Side-chain substitutions in a minibinder against a bacterial NIPSNAP domain-containing protein

The target, a NIPSNAP domain-containing protein, had this sequence: MGSQFFLVHHYVKPGMAGQWWQKTGELMSDQSAMGKYVQDCMNLGFYNHSFMPVAQEGPMFCVWEAKEGISEADFQDFIDGPMGPNWGMSALNNNISKINLELTGGQAPYERKL

The starting design, a 66-residue helical minibinder, had this sequence: SEEARRLLRQIKELAGRAIATTDPRERQDLLIAAMALSFNVFQEVGDPEVLAEVGAALKRAIEASQ

Predicted structure:
């Protein structure tokens, strides 16, 4: 048993890419704000391991870790909610897939942080 | 770490190219690339000095684009 991993497929809503990338740049250029975001997510039981944008208009992919005991429904609520990567705007539709570690021989895709 | 420092150098290069270019589309693409790499560094590196340097590089490039 241990933390779980989710693949997130982010779809950028029509017309929202500019605002989303602008807000993303504001957050990432502020080291204190980004550090707080990472810490706040970890305090809730979530950790982002990777961010893989395919295009400015999307799609974008992430791998997230969720603490042991967090359900798929709880993770969906997090990723869609105010602490998720929407940055407080309704910019992304988020499709989640739980990574099945039985199919990987128990091997986590990243070193666990939670 | 050495990997974190390598990524930081790549981020600084992308940010520097974004500052230098006169093509608005190229500048946007370079800023997005720099931000994508920076996000992964923020998630994988706990070194506050590296994180501060990433933030500063992005801030300079964003401000130069205004």
């Amino acid at each position: 048993m241990g933390s779980q991993f989710f693949l997130v497929h982010h779809y950028v809503k029509p017309g929202m890419a500019g605002q989303w990338w602008q807000k993303t740049g504001e957050l990432m250029s502020d080291q204190s704000a980004m550090g707080k975001y990472v810490q706040d997510c970890m305090n809730l039981g979530f950790y982002n391991h990777s961010f893989m944008p395919v295009a400015q208009e999307g799609p974008m992919f992430c791998v997230w870790e969720a603490k042991e005991g967090i359900s798929e429904a709880d993770f969906q609520d997090f990723i869609d909610g105010p602490m998720g990567p929407n940055w407080g705007m309704s910019a992304l539709n988020n499709n989640i897939s739980k990574i099945n570690l039985e199919l990987t021989g128990g091997q986590a895709p990243y070193e666990r942080k939670l | 770490s050495e990997e974190a420092r390598r990524l930081l150098r790549q981020i600084k290069e992308l940010a520097g190219r974004a500052i230098a270019t006169t093509d608005p589309r190229e500048r946007q693409d370079l800023l997005i690339a720099a931000m994508a790499l920076s996000f992964n560094v923020f998630q994988e590196v706990g070194d506050p000095e590296v994180l501060a340097e990433v933030g500063a590089a992005l801030k300079r490039a964003i401000e130069a684009s205004q």

The target site comprised a helical surface bearing W21, G25, M28, S29, Q31 and M34, a strand region including Y47 to F51 and P53, and the loop residue Q56. The binder met it with helices 2 and 3. All structures and outcomes were computed, so every effect on binding is a prediction rather than a measurement. Each round was compared with the working design, the best up to that point, and substitutions always refer to the binder.

Round 1 introduced P48→Q and L51→K in helix 3, and the modelled interface improved greatly. Proline had made no steady contact, whereas glutamine hydrogen-bonded to target Q31. Lysine packed against Q31 as leucine had, and its charged tip plausibly suited these polar surroundings better. Binder F39 also shifted from target M34 toward H49 and S50. Both substitutions were retained.

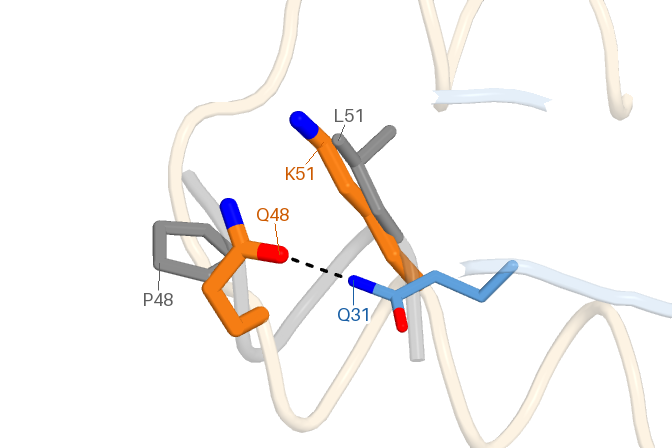
L51→K and P48→Q beside target Q31, with old side chains gray, new ones orange and target residues blue. Throughout, dashed lines are the polar contacts of just the one model drawn; a bond that most other predictions lack is treated as absent in the text.

Round 2 combined S38→A with the reversion K51→L and scored below the working design. Position 38 still only grazed target M28, and leucine still packed on target Q31. Elsewhere, binder F39 lost target H49 and S50, and binder Q43 lost a hydrogen bond to the target N48 backbone, although other contacts formed. The pair was discarded.

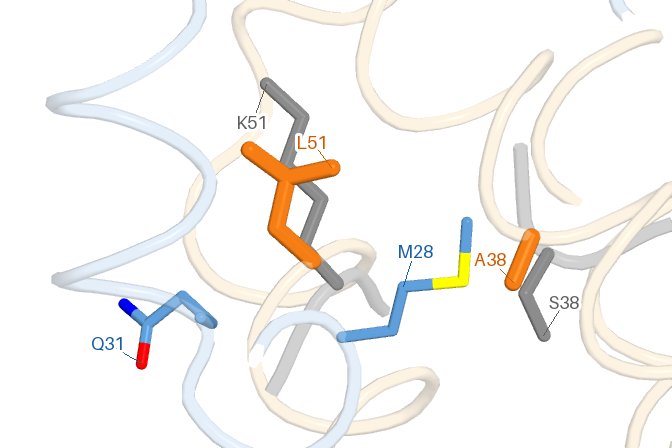
K51→L and S38→A with target M28 and Q31.

In round 3, M35→F and A36→G in helix 2 were predicted to weaken binding severely, leaving no reliable pose. Methionine had lain against target W21, G25 and M28, and alanine against target P53. A rigid ring may have fitted poorly where a flexible chain had served, while glycine removed a methyl group and tends to loosen helices.

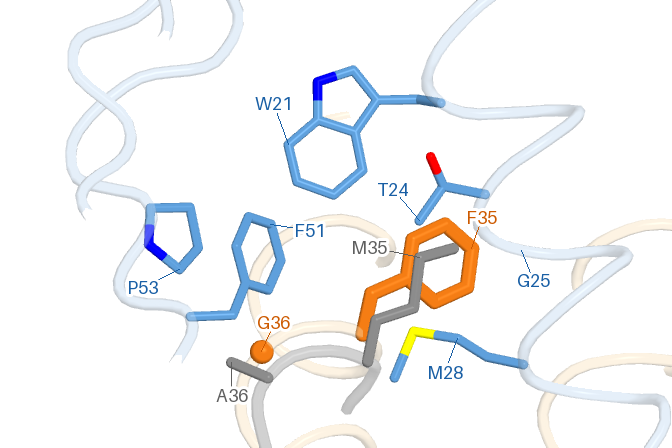
M35→F and A36→G with target W21, T24, G25, M28, F51 and P53.

Round 4 tested Q28→E, I32→K, F39→A and A56→R, and the modelled interface deteriorated sharply. The binder could not be placed with confidence. I32 had packed on target W21, P53 and Q56, and F39 along the target strand from N48 to F51. Placing a charge at the former and truncating the latter probably removed much of the hydrophobic contact.

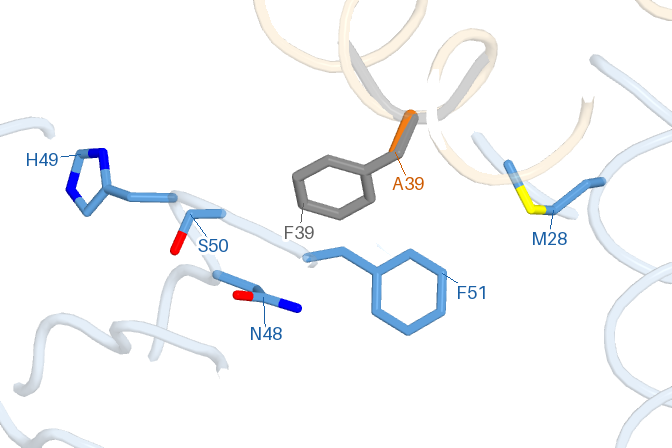
F39→A, laid onto the earlier design's pose, with target M28, N48, H49, S50 and F51.

With A36→S, K51→L, A52→G and A56→E in round 5, predicted affinity decreased steeply, and no dependable pose emerged. Serine put a hydroxyl where alanine had met the nonpolar ring of target P53, and the lysine beside target Q31 was lost. Positions 52 and 56 had scarcely touched the target. Individual effects could not be separated.

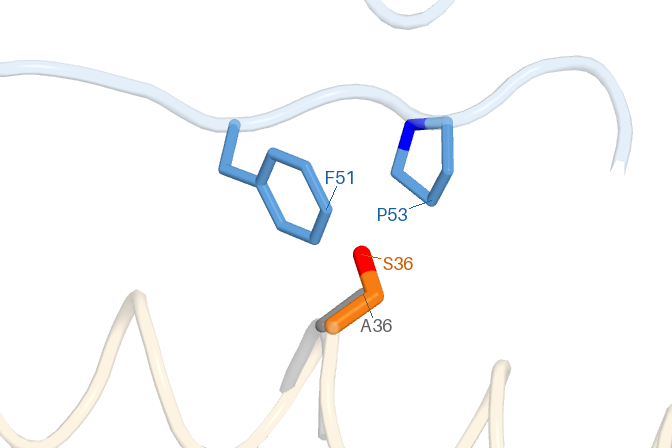
A36→S with target F51 and P53.

Round 6 paired F39→L with I62→V and scored far below the working design, with the binder's placement uncertain. Both preserved hydrophobic character but reduced size. Leucine may have lacked the flat face that phenylalanine laid along the target strand, while valine shortened the side chain over target G25.

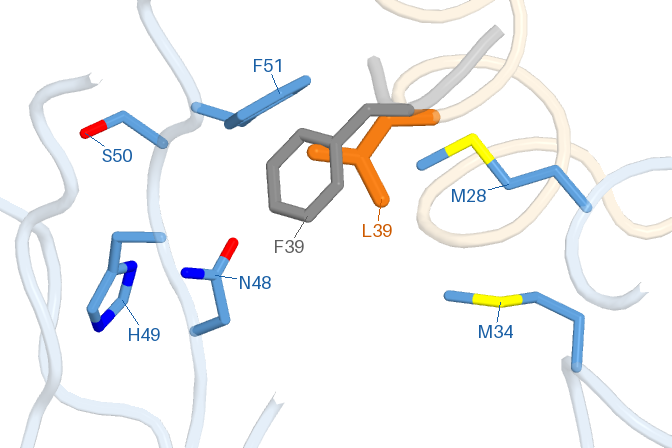
F39→L with target M28, M34, N48, H49, S50 and F51.

In round 7, I32→V, M35→F, A36→M and F39→W were predicted to be highly damaging, and no trustworthy complex was obtained. The original residues formed a continuous face of helix 2 against target W21, M28, P53 and F51. Enlarging positions 35, 36 and 39 together may have overfilled that space.

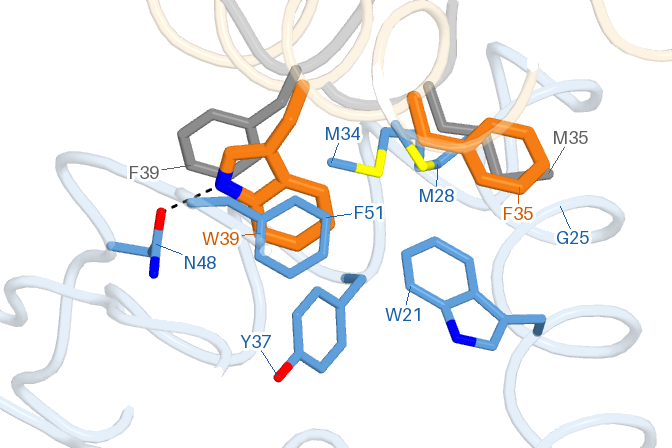
F39→W and M35→F with target W21, G25, M28, M34, Y37, N48 and F51.

Round 8 made L58→I and I62→V in helix 3, and predicted affinity increased. Isoleucine kept the packing on target M28 and S29, valine kept that on target G25, and binder K59 gained contact with S29. These compact, branched residues may have let the helices settle together more closely. Both were carried forward. The presence of I62→V here pointed to F39→L as the likelier liability in round 6.

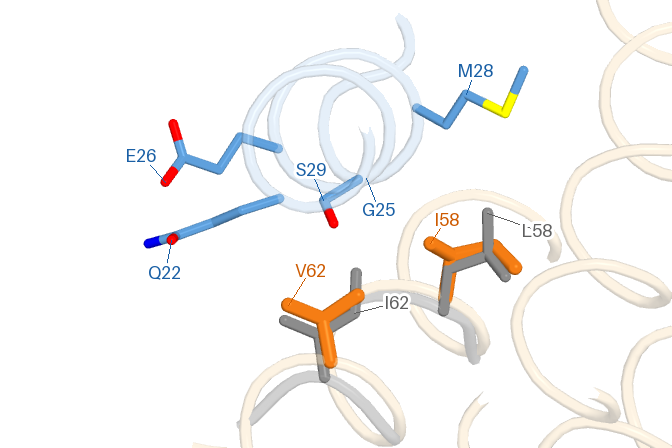
L58→I and I62→V with target Q22, G25, E26, M28 and S29.

After K59→N and V62→A in round 9, the modelled interface deteriorated drastically and no convincing pose remained. Lysine had packed on target S29 and valine on target G25. Because glycine has no side chain, the binder must supply the bulk there, and the shorter replacements may have failed to reach the target helix.

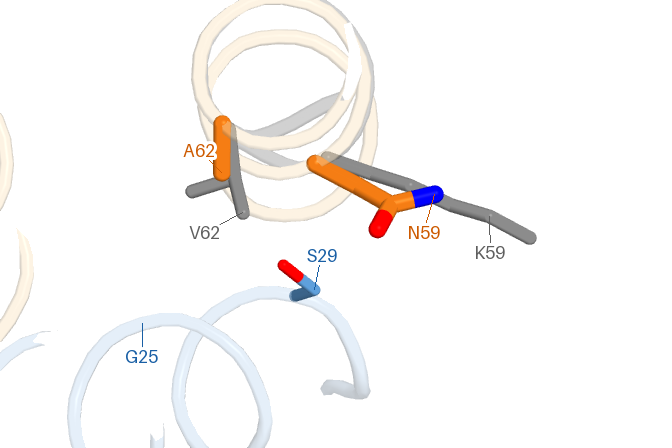
K59→N and V62→A, laid onto the earlier design's pose, with target G25 and S29.

Round 10 brought together F39→L, Q43→E, V62→R and Q66→H, which were predicted to weaken binding greatly. The pose was unresolved. Q43 had packed on target V38 and hydrogen-bonded to target Y47 and the N48 backbone, and glutamate lacks its side-chain donor. The ring at position 39 was also removed, and a long, charged residue replaced the valine facing target G25.

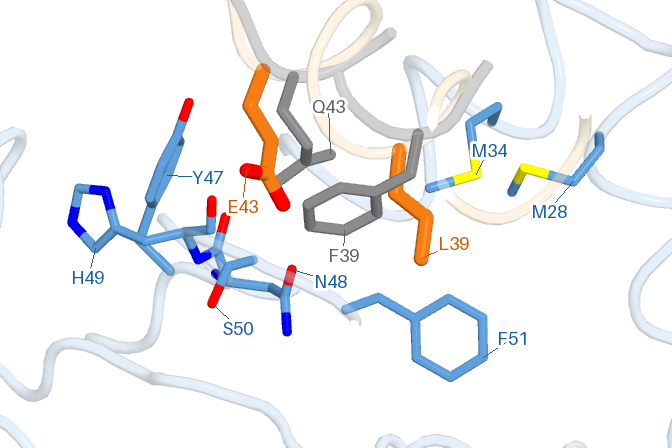
F39→L and Q43→E with target M28, M34, Y47, N48, H49, S50 and F51.

The round 11 variant, carrying I32→Y, F39→W, E44→T and A52→S, scored far below the working design. Tyrosine kept target W21 and Q56 but lost P53. Tryptophan reached target M28, M34 and W87 and hydrogen-bonded to N48, but left H49 and S50, while binder Q43 lost its bond to the N48 backbone. Positions 44 and 52 remained marginal. The new contacts apparently did not compensate for the altered fit.

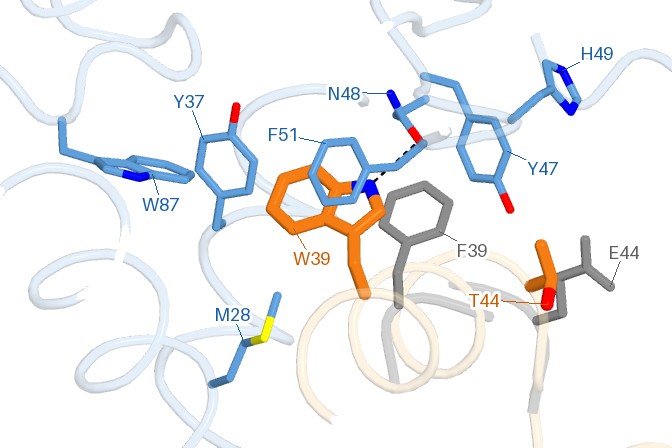
F39→W and E44→T with target M28, Y37, Y47, N48, H49, F51 and W87.

In round 12, S38→A, A52→G, G55→A and A56→K were predicted to be advantageous. Where glycine had only brushed the target, A55 packed on target S29 and Q31. The backbones of binder G52 and Q48 gained hydrogen bonds to Q31, although binder F42 lost contact with it. Positions 38 and 56 contributed little directly. Closer seating of helix 3 was a plausible explanation, and the whole set was adopted.

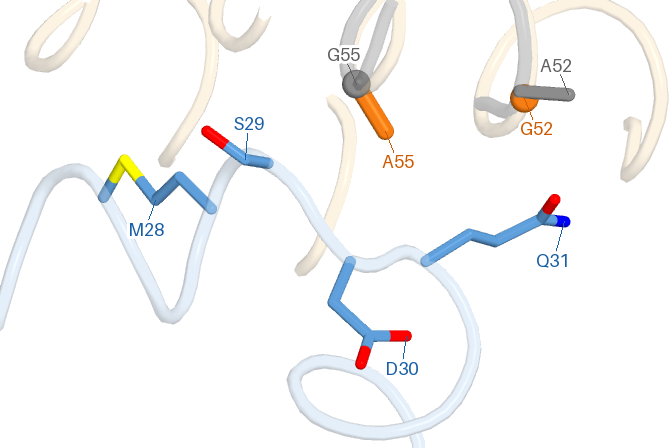
G55→A and A52→G with target M28, S29, D30 and Q31.

Round 13 applied Q28→H, D29→T, A36→Y and V62→N, and predicted affinity decreased substantially. The contacts explained little: all four positions kept their partners, histidine added target W21 and tyrosine added target F51, while binder Q43 lost target V38. Tyrosine may have been too bulky beside target P53, or asparagine too polar against target G25.

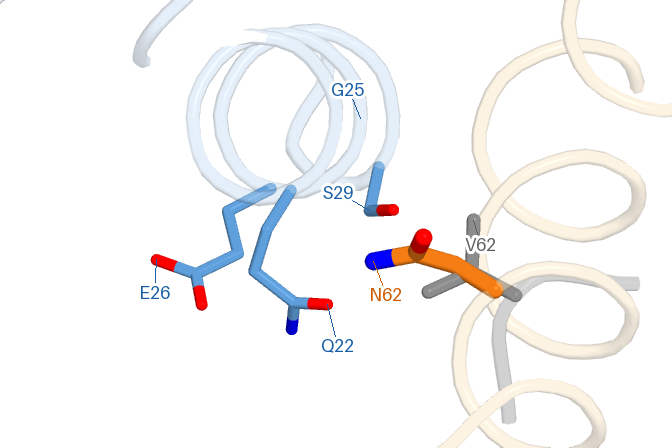
V62→N with target Q22, G25, E26 and S29.

M35→I and F42→I, in round 14, were predicted to be strongly damaging. Isoleucine 35 kept target W21, T24 and G25, and isoleucine 42 kept target M34, but both lost target M28. Binder F39 gained contact with M28, while binder I32 lost target P53. The shorter, branched side chains seemed unable to enclose M28 as methionine and phenylalanine had.

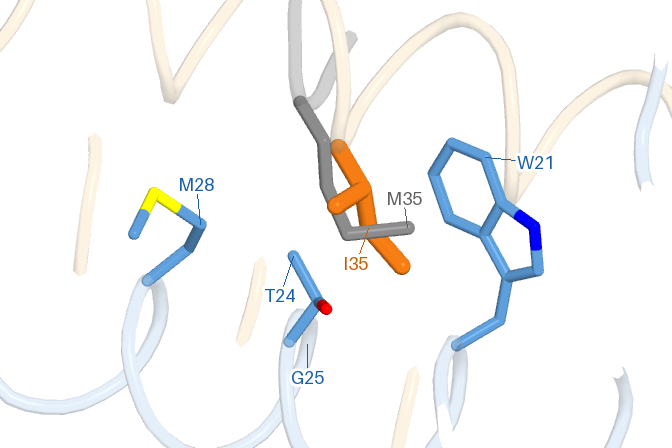
M35→I with target W21, T24, G25 and M28.

Round 15 introduced I19→V, N40→K, G46→P and A61→G, and the modelled interface improved. None of these positions, spread over the three helices and a loop, had steady target contact before or after. Binder I58 gained target G25 and binder F39 lost target H49, but the contacts did not account for the result. All four substitutions entered the working design.

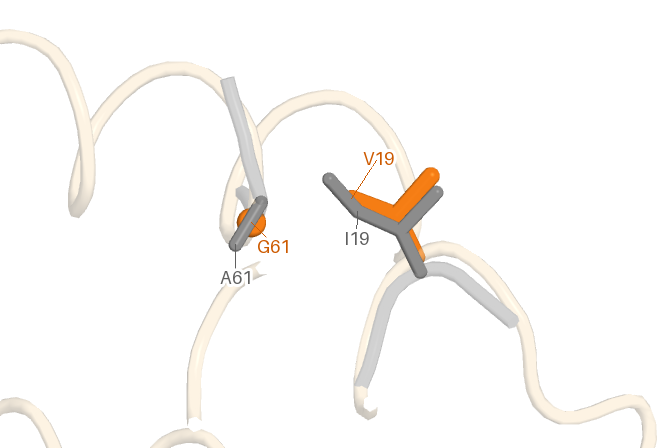
I19→V and A61→G, with no target residue close enough to be drawn.

Round 16 tested D29→K, F42→L, K51→L and G52→I, which were predicted to weaken binding considerably. Lysine 29 lost aspartate's hydrogen bond to target Q56, and the backbone bond from binder R25 to Q56 also disappeared. Leucine 42 kept target M34 but lost M28, and positions 51 and 52 made only glancing contact with target Q31. Several parts of the interface thus appeared to loosen together.

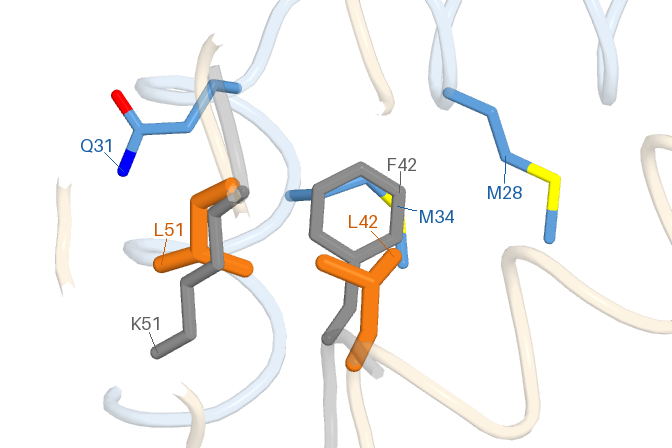
F42→L and K51→L with target M28, Q31 and M34.

The best design overall was that of round 15, which also carried the substitutions of rounds 1, 8 and 12. It scored far above the starting design and had a confidently predicted interface.

Its sequence was: SEEARRLLRQIKELAGRAVATTDPRERQDLLIAAMALAFKVFQEVPDQEVKGEVAKAIKRGVEASQ

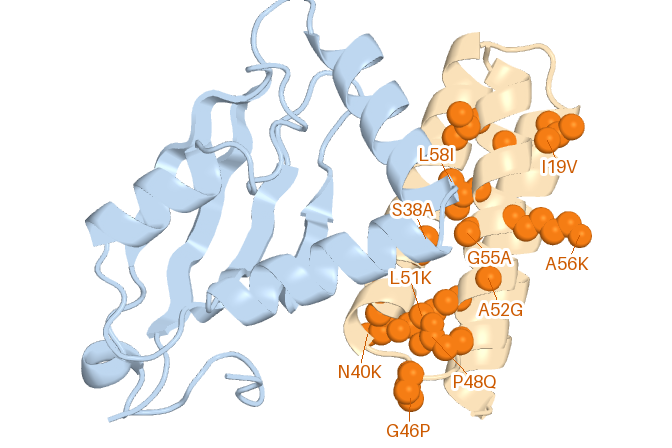
The final complex, with the target pale blue, the binder pale orange and side chains that differ from the start as orange spheres.

Because substitutions were always grouped, preferences at single positions remained inferences. On helix 2, the predictions favored a closely fitted hydrophobic face: I32 against target W21 and P53, flexible M35 against target W21 and M28, small A36 against target P53, F39 along the target strand, and F42 over target M28 and M34. Polar residues bordered this face, with binder R25, Q28 and D29 meeting target Q56, and binder Q43 bonding to target Y47 and N48. On helix 3, they favored Q48 and K51 beside target Q31, small G52 and A55 for close approach, long K59 against target S29, and branched, nonpolar I58 and V62 over target G25.

The predictions argued against replacing binder I32, M35, A36, F39 or F42, since every variant that did so scored far lower, even with larger or similarly hydrophobic side chains. They also disfavored variants that returned leucine to position 51 or made position 62 polar, charged or as small as alanine.